# Fitting a nanobody to a bacterial toxin-antitoxin protein

A phenylalanine sits on a strand at the very beginning of the target's chain, offering a binder a broad aromatic face. The site around it combines strands and helices, with charged side chains scattered among the hydrophobic ones. The target is a bacterial protein, the cytotoxic translational repressor of a toxin-antitoxin stability system, and the binder is a 119-residue nanobody.

Target sequence: MVFYDEDIKNDIKKGVLPQQIARLFVHAFQALDQTGDLNLFDIKKLKTSSSDEFYRLRKGKYRAIFTMSGRDFYVHAITKRGEVYRKWP

Starting nanobody: QGQLVESGGGLVQPGGSLRLSCADAGSISRQSDMAWYRQAPGKERELVARIDLLGVTVYADFVKGRFTISRDNAKSTLYLQMNSLKPEDTAMYYCARFVLRRGIERVYWGQGTRVTVSA

A model of the two together, with the target as the first chain:
């Protein structure tokens, strides 16, 4: 199952995150949820000092930051490359 | 956090139709990530249909083609149109909203509405 942070939903509603870009990430996470195959997309594990394992999925100027637990995906942010997001390591 | 209230359940003959409704006091928008689940007696709650933050729909294999999930943002209501009902569709039907905020996931459930398909 895929969960999207409420800030992402609000960014789409406000037009801050273009719907065309959001669609690319939603389709990617649907494919990941169906297949479990991380190699389908440009995904890298982020280095952290914690037990939390954060991943980054890239599409052009944008990236999605997510975690996984069991069969579930938790998408915390979708932002332009280089933007600071306070919830990231 | 809205309160979810389902309605539209009832008794129907095989082959009949029902339209379930789910009202959300917190407002349903185009970005609302919501689903219908069902639970038959003695069984686990199972996904029926989901509509995600972009309006993309997913259906369980057993209901595809017979049921349609939709939402009406102006009325703050999620729908499940159920056609060609079978006795095995008899269950409590629940509306759900999926929320992730500040790394904490929650699923909000309604109280359910009963559907009985019986001759």
């Amino acid at each position: 199952m895929v969960f999207y942070d409420e800030d992402i939903k609000n960014d789409i509603k406000k037009g801050v995150l273009p719907q065309q870009i959001a669609r690319l990430f939603v389709h990617a996470f649907q494919a990941l949820d169906q297949t479990g195959d991380l190699n389908l997309f440009d995904i890298k594990k982020l280095k952290t000092s914690s037990s939390d394992e954060f991943y980054r999925l890239r599409k052009g100027k944008y990236r999605a930051i997510f975690t996984m637990s069991g069969r579930d995906f938790y998408v915390h942010a979708i932002t332009k490359r280089g933007e600071v997001y306070r919830k990231w390591p | 956090q809205g309160q979810l209230v389902e309605s539209g359940g009832g008794l129907v003959q095989p082959g009949g139709s029902l339209r379930l409704s789910c009202a959300d006091a917190g407002s349903i928008s185009r970005q609302s990530d919501m689903a219908w689940y069902r639970q038959a007696p003695g069984k686990e709650r199972e996904l029926v249909a989901r509509i995600d933050l972009l309006g993309v729909t997913v259906y369980a294999d057993f209901v595809k083609g017979r049921f349609t999930i939709s939402r009406d943002n102006a009325k703050s209501t999620l729908y499940l149109q159920m056609n060609s009902l079978k006795p095995e569709d008899t269950a409590m039907y629940y509306c759900a909203r999926f929320v992730l905020r500040r790394g904490i996931e929650r699923v909000y459930w309604g109280q359910g509405t009963r559907v009985t398909v019986s001759a």

Every structure and binding outcome here is a computer prediction, with nothing measured in a lab. Each design is made from, and compared with, the best one so far, called the incumbent. Residues are numbered sequentially along each chain, without an antibody numbering scheme. All replacements are in the nanobody, whose binding loops are CDR1, CDR2 and CDR3.

## Design 1: R50I and L54D

When R50I and L54D are introduced in CDR2, the predicted complex is far weaker. In the starting nanobody, Arg50 hydrogen bonds to the backbone of target Val2, while Leu54 rests against the target's helical residues Ile12, Ala22, Arg23 and Val26. The variant has no reliable pose. Isoleucine cannot make that side-chain hydrogen bond, and aspartate brings charge to a mostly hydrophobic patch, so either could be responsible.

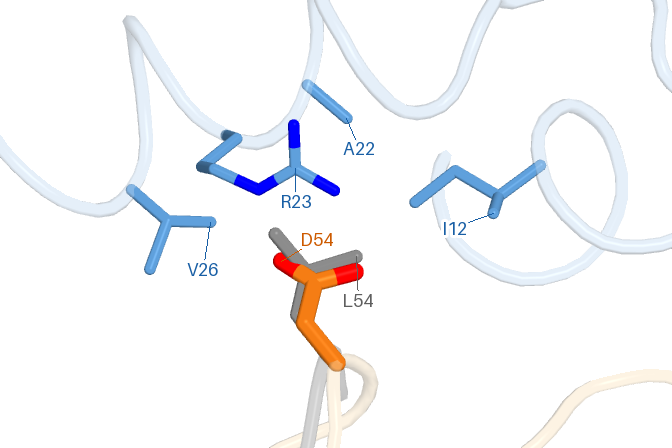
L54D laid onto the earlier pose beside target Ile12, Ala22, Arg23 and Val26, with the old side chain gray, the new one orange and target residues blue. Dashes in these pictures mark polar contacts in a single prediction; a bond that most other predictions lack is treated as absent in the text.

## Design 2: Q31W and R101P

The modelled interaction between the target and the Q31W/R101P variant suffers badly. In the incumbent, Gln31 of CDR1 lies against target Lys9 and Lys13, and Arg101 of CDR3 touches target Glu6 and forms a salt bridge with Asp7. The variant cannot be placed with confidence. Tryptophan may be too bulky, or proline may distort CDR3, but the effects cannot be separated.

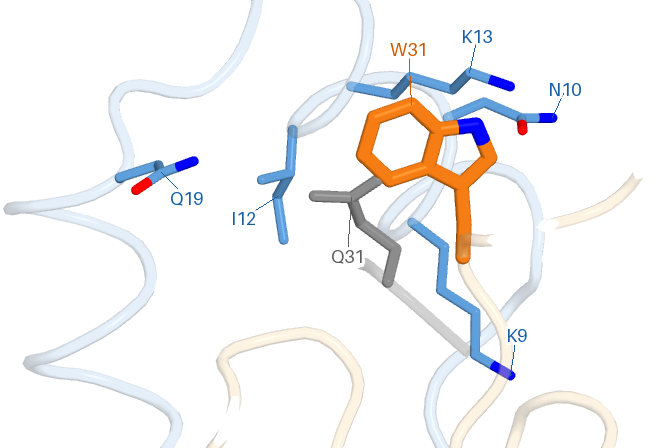
Q31W laid onto the earlier pose, with target Lys9, Asn10, Ile12, Lys13 and Gln19.

## Design 3: D33P

Once D33P is introduced in CDR1, the nanobody is predicted to bind about as well as before, and the incumbent stays. Asp33 only grazes target Val2, Tyr4 and Lys9, and proline just brushes Tyr4.

Elsewhere, binder Ser32 gains a hydrogen bond to target Lys9, and binder Asp52 gains one to target Gln30 along with contact to Val26. Meanwhile, binder Leu53 and Leu54 lose target Ile12, and Leu54 also loses Val26. These changes may roughly cancel.

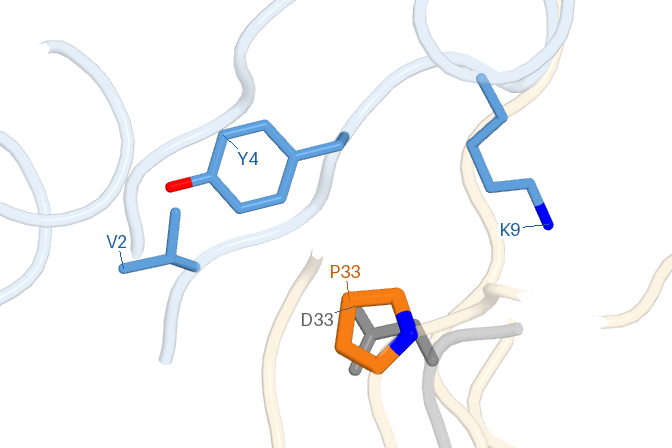
D33P with target Val2, Tyr4 and Lys9.

## Design 4: G103N

With G103N in CDR3, the computed complex is much weaker. Gly103 makes only glancing contact with target Asp5 and His76, so lost contacts hardly explain why the variant lacks a dependable pose. Glycine fits tight spaces and unusual backbone angles, and the loop may need one of those abilities here.

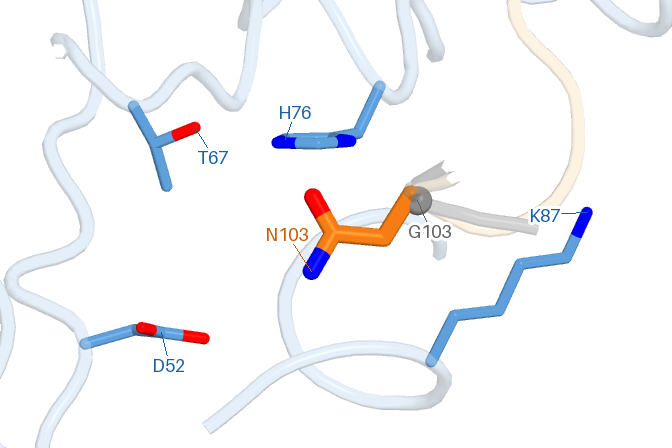
G103N with target Asp52, Thr67, His76 and Lys87.

## Design 5: R102G

The predicted interaction with the R102G variant suffers severely. Arg102 in CDR3 has a backbone hydrogen bond with target Asp5, and no convincing arrangement emerges with glycine. In principle glycine could keep a backbone bond, so the cost may come from a floppier loop or from losing positive charge near an acidic stretch of the target.

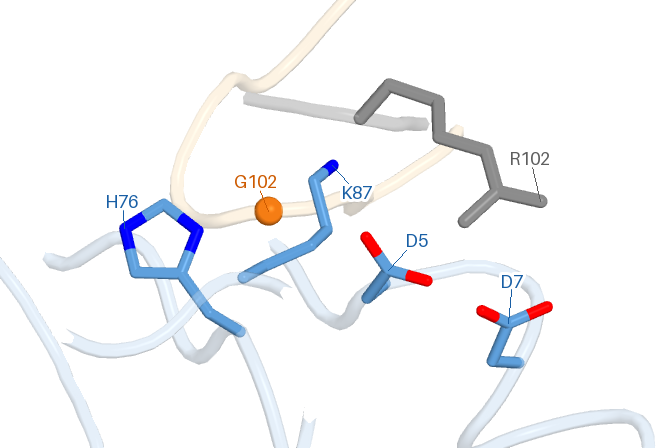
R102G laid onto the earlier pose, with target Asp5, Asp7, His76 and Lys87.

## Design 6: R30S

Once R30S is introduced in CDR1, the nanobody becomes a tighter predicted binder and takes over as the incumbent. Neither arginine nor serine holds a steady contact with the target here, so the contacts do not explain the gain. One possibility is that removing a positive charge helps a loop that approaches target Lys9 and Lys13. Ser30 is carried forward.

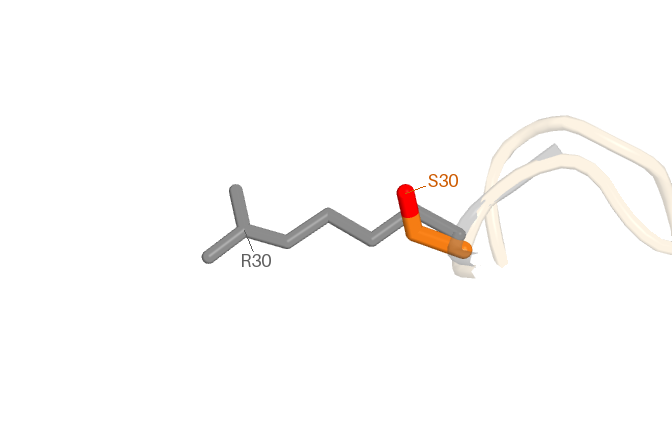
R30S, with no target residue close enough to be drawn.

## Design 7: L53K and F98M

When L53K and F98M are introduced, the modelled complex is far weaker. In the incumbent, Leu53 of CDR2 nestles against target Tyr4, Lys9 and Ile12. Phe98 of CDR3 meets target Met1 and Phe3 and has a backbone hydrogen bond with Lys9. The variant's pose is uncertain. Burying lysine's charge and losing the aromatic ring are both plausible costs, and neither is isolated here.

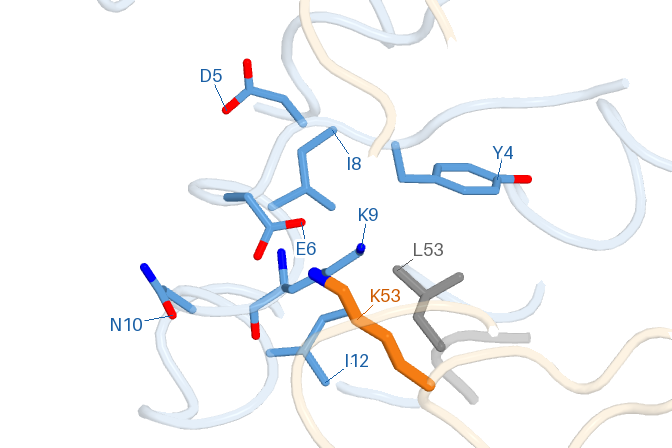
L53K laid onto the earlier pose, with target residues including Tyr4, Lys9 and Ile12.

## Design 8: L100N

The computed interaction between the target and the L100N variant suffers greatly. Leu100 in CDR3 sits among target Phe3, Tyr4, Asp5 and Tyr74, and its backbone hydrogen bonds to that of Glu6. Asparagine yields no trustworthy pose. It is close to leucine in size but polar, which suggests that this aromatic surface needs a hydrophobic partner.

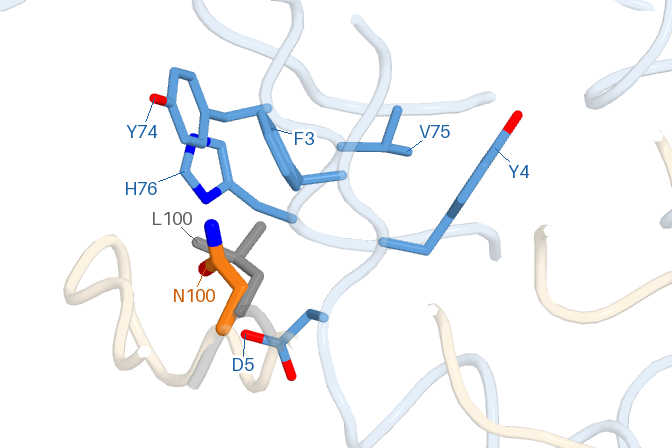
L100N with target residues including Phe3, Tyr4, Asp5 and Tyr74.

## Design 9: F98E

With F98E in place, the nanobody is expected to be a much weaker binder. The ring that lay against target Met1 and Phe3 is gone, and the new contacts cannot be assigned reliably. A carboxylate is costly to take out of water, and those nonpolar side chains probably offer it little in return.

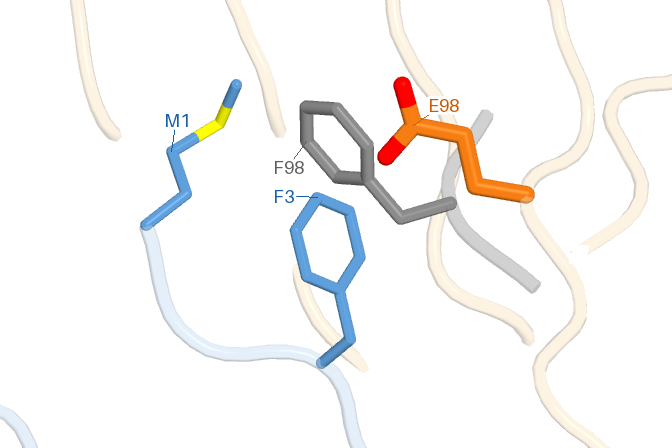
F98E with target Met1 and Phe3.

## Design 10: R50Q

When R50Q is introduced, the predicted complex is far weaker. Arg50 donates a hydrogen bond to the backbone of target Val2, whereas the glutamine variant has no well-defined pose. Glutamine can also donate hydrogen bonds, but it is shorter and neutral, so arginine's reach or charge seems to matter. Unlike design 1, this comparison isolates position 50.

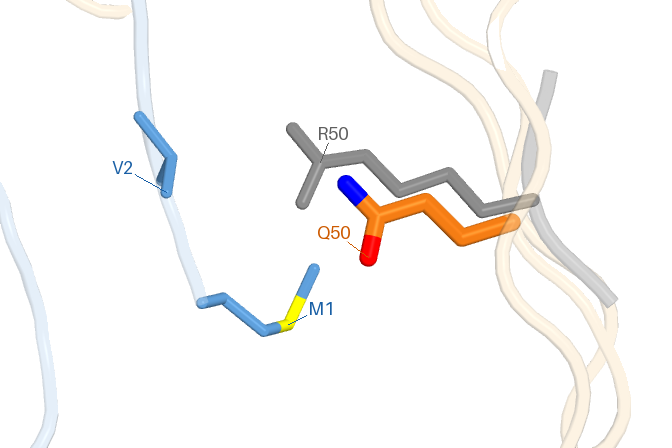
R50Q with target Met1 and Val2.

## Design 11: R101K

The modelled interaction with the R101K variant is essentially unaffected, and the incumbent keeps its arginine. In that incumbent, Arg101 leans on target Glu6 without the salt bridge to Asp7 seen at the start. Lysine only skims target Asp5. The side-chain contact with Glu6 therefore looks dispensable, at least while the positive charge remains.

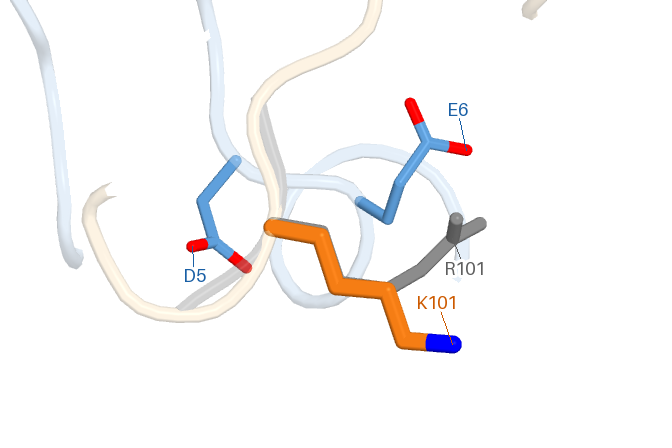
R101K with target Asp5 and Glu6.

## Design 12: Q31F

Once Q31F is introduced, the nanobody becomes a weaker binder in the prediction. Gln31 lies along target Lys9 and Lys13, while phenylalanine touches Ile12 and Lys13. Binder Val56 also picks up target Val26 and His27, yet the added packing brings no net benefit. A flexible, polar side chain may suit the lysines better than a ring does.

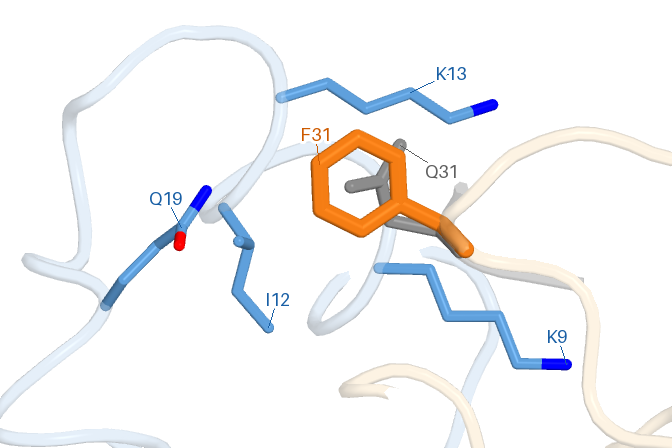
Q31F with target Lys9, Ile12, Lys13 and Gln19.

## Design 13: Q31I

With Q31I, the computed complex is weaker. Isoleucine gives up glutamine's contacts with target Lys9 and Lys13 and makes no lasting ones of its own. Elsewhere, binder Arg50 gains target Met1, and binder Val107 loses target Phe3. Together with Q31F, this suggests that hydrophobicity is a poor substitute for glutamine's slender shape and polar tip.

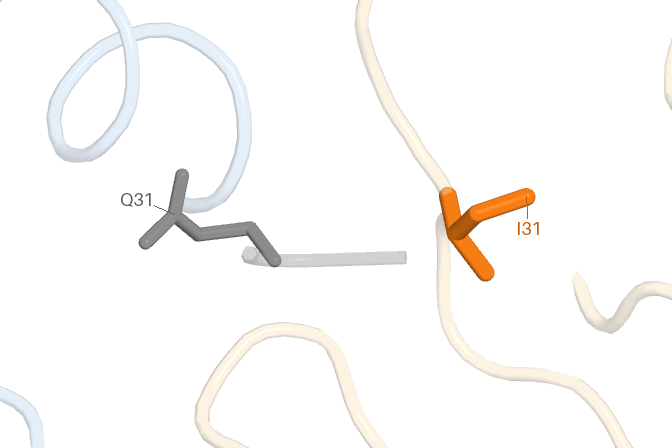
Q31I with the old binder laid onto the new pose and no target residue near enough to be drawn.

## Design 14: F98I

The predicted interaction between the target and the F98I variant suffers heavily. Phenylalanine's packing against target Met1 and Phe3 gives way to an unreliable pose. Isoleucine is hydrophobic too, so that property alone appears insufficient. The size and flat face of the ring probably count.

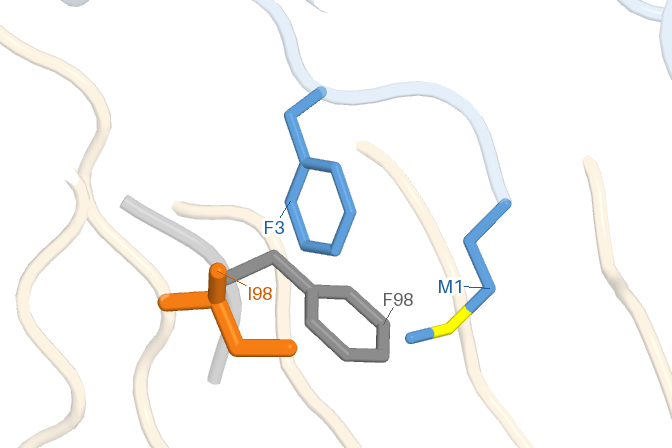
F98I with target Met1 and Phe3.

## Design 15: E105K

Once E105K is introduced in CDR3, the nanobody becomes a far tighter predicted binder. It is the new incumbent, carrying Ser30 and Lys105.

Glutamate and lysine both lie against target Phe3 and Tyr74. Binder Arg50 gains target Met1 and binder Val107 loses target Phe3, but the same shifts accompany Q31I, so they are unlikely to explain the improvement. Charge is a likelier reason. Target Asp72 is nearby, and lysine may turn repulsion into attraction, although no salt bridge appears. Aromatic faces also generally favor cations over anions.

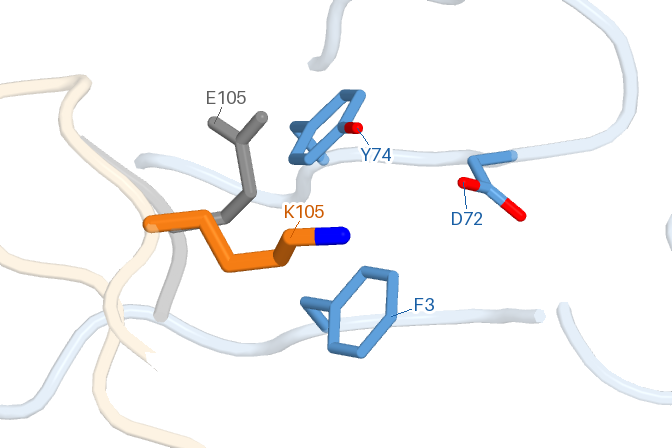
E105K with target Phe3, Asp72 and Tyr74.

## Design 16: F98D

When F98D is introduced, the modelled complex is much weaker. Phe98 still covers target Met1 and Phe3 in the incumbent, and the aspartate variant finds no credible placement. As with glutamate and isoleucine, loss of the ring is the likely problem, and having Lys105 does not rescue it.

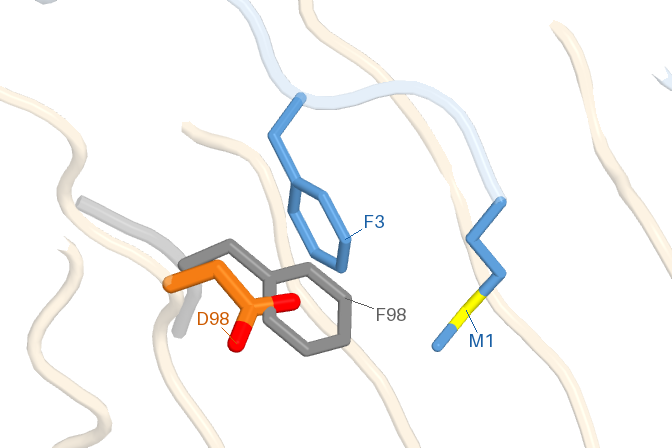
F98D with target Met1 and Phe3.

## Design 17: S29D and D52L

The computed interaction between the target and the S29D/D52L variant benefits, and both replacements join the incumbent. In CDR1, Ser29 has no stable target contact, whereas Asp29 rests against target Lys13 and forms a salt bridge with it. In CDR2, Asp52 grazes target Val26, and Leu52 has no steady partner.

The neighbors shift as well. Binder Leu53 trades target Lys9 for Val26, binder Leu54 trades target Val26 for Gln19, and binder Val56 gains target Val26. Binder Phe98 loses its backbone hydrogen bond with target Lys9. The salt bridge is an appealing explanation, but CDR2 repacking could also contribute, and neither replacement is tested alone.

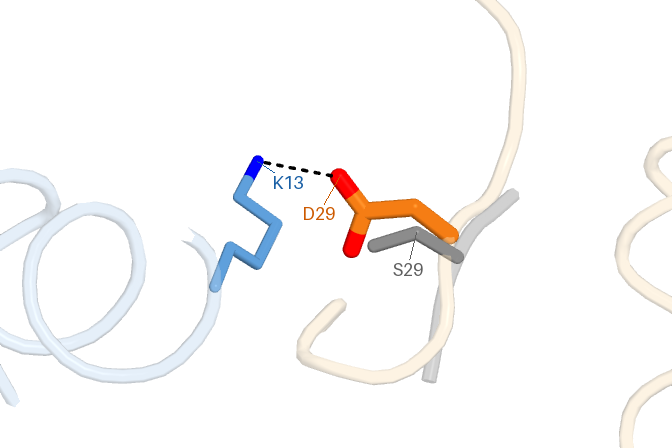
S29D with target Lys13.

## What this target wants from a binder

The best design overall is design 17, which carries S29D, R30S, D52L and E105K. It is predicted to bind far better than the starting nanobody, and its interface is modelled with confidence.

Final sequence: QGQLVESGGGLVQPGGSLRLSCADAGSIDSQSDMAWYRQAPGKERELVARILLLGVTVYADFVKGRFTISRDNAKSTLYLQMNSLKPEDTAMYYCARFVLRRGIKRVYWGQGTRVTVSA

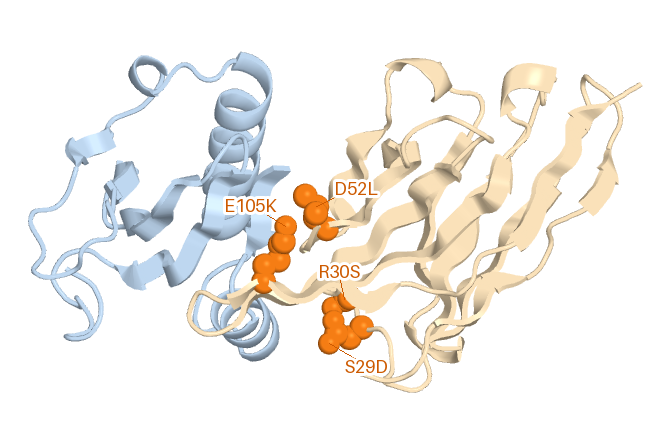
The whole final complex, with the target pale blue, the binder pale orange and the side chains that differ from the start as orange spheres.

Around target Phe3, the predictions favor an aromatic ring at binder position 98 and a hydrophobic leucine at 100, whose backbone pairs with that of target Glu6. At binder position 105, against target Phe3 and Tyr74 and near Asp72, they strongly prefer lysine to glutamate. They also favor keeping the binder's Arg102 and Gly103, possibly to preserve the shape of CDR3, while position 101 accepts either arginine or lysine.

In CDR2, the predictions favor Arg50 reaching the backbone of target Val2. The binder's Leu53, Leu54 and Val56 supply nonpolar packing against the helical surface around target Ile12 and Val26, although the evidence for the leucines comes from contacts and paired replacements only. In CDR1, which faces target Lys9 and Lys13, the preferred residues are polar or acidic: glutamine at 31, serine over arginine at 30, and aspartate at 29 in combination with Leu52.

The predictions argue against acidic or branched side chains at binder position 98, polar asparagine at 100, a shorter neutral residue at 50 and bulky hydrophobic residues at 31. Overall, they favor a binder that keeps its close nonpolar fit and matches the charges around it, with a positive side chain near target Asp72 and a less positive loop facing the target's lysines.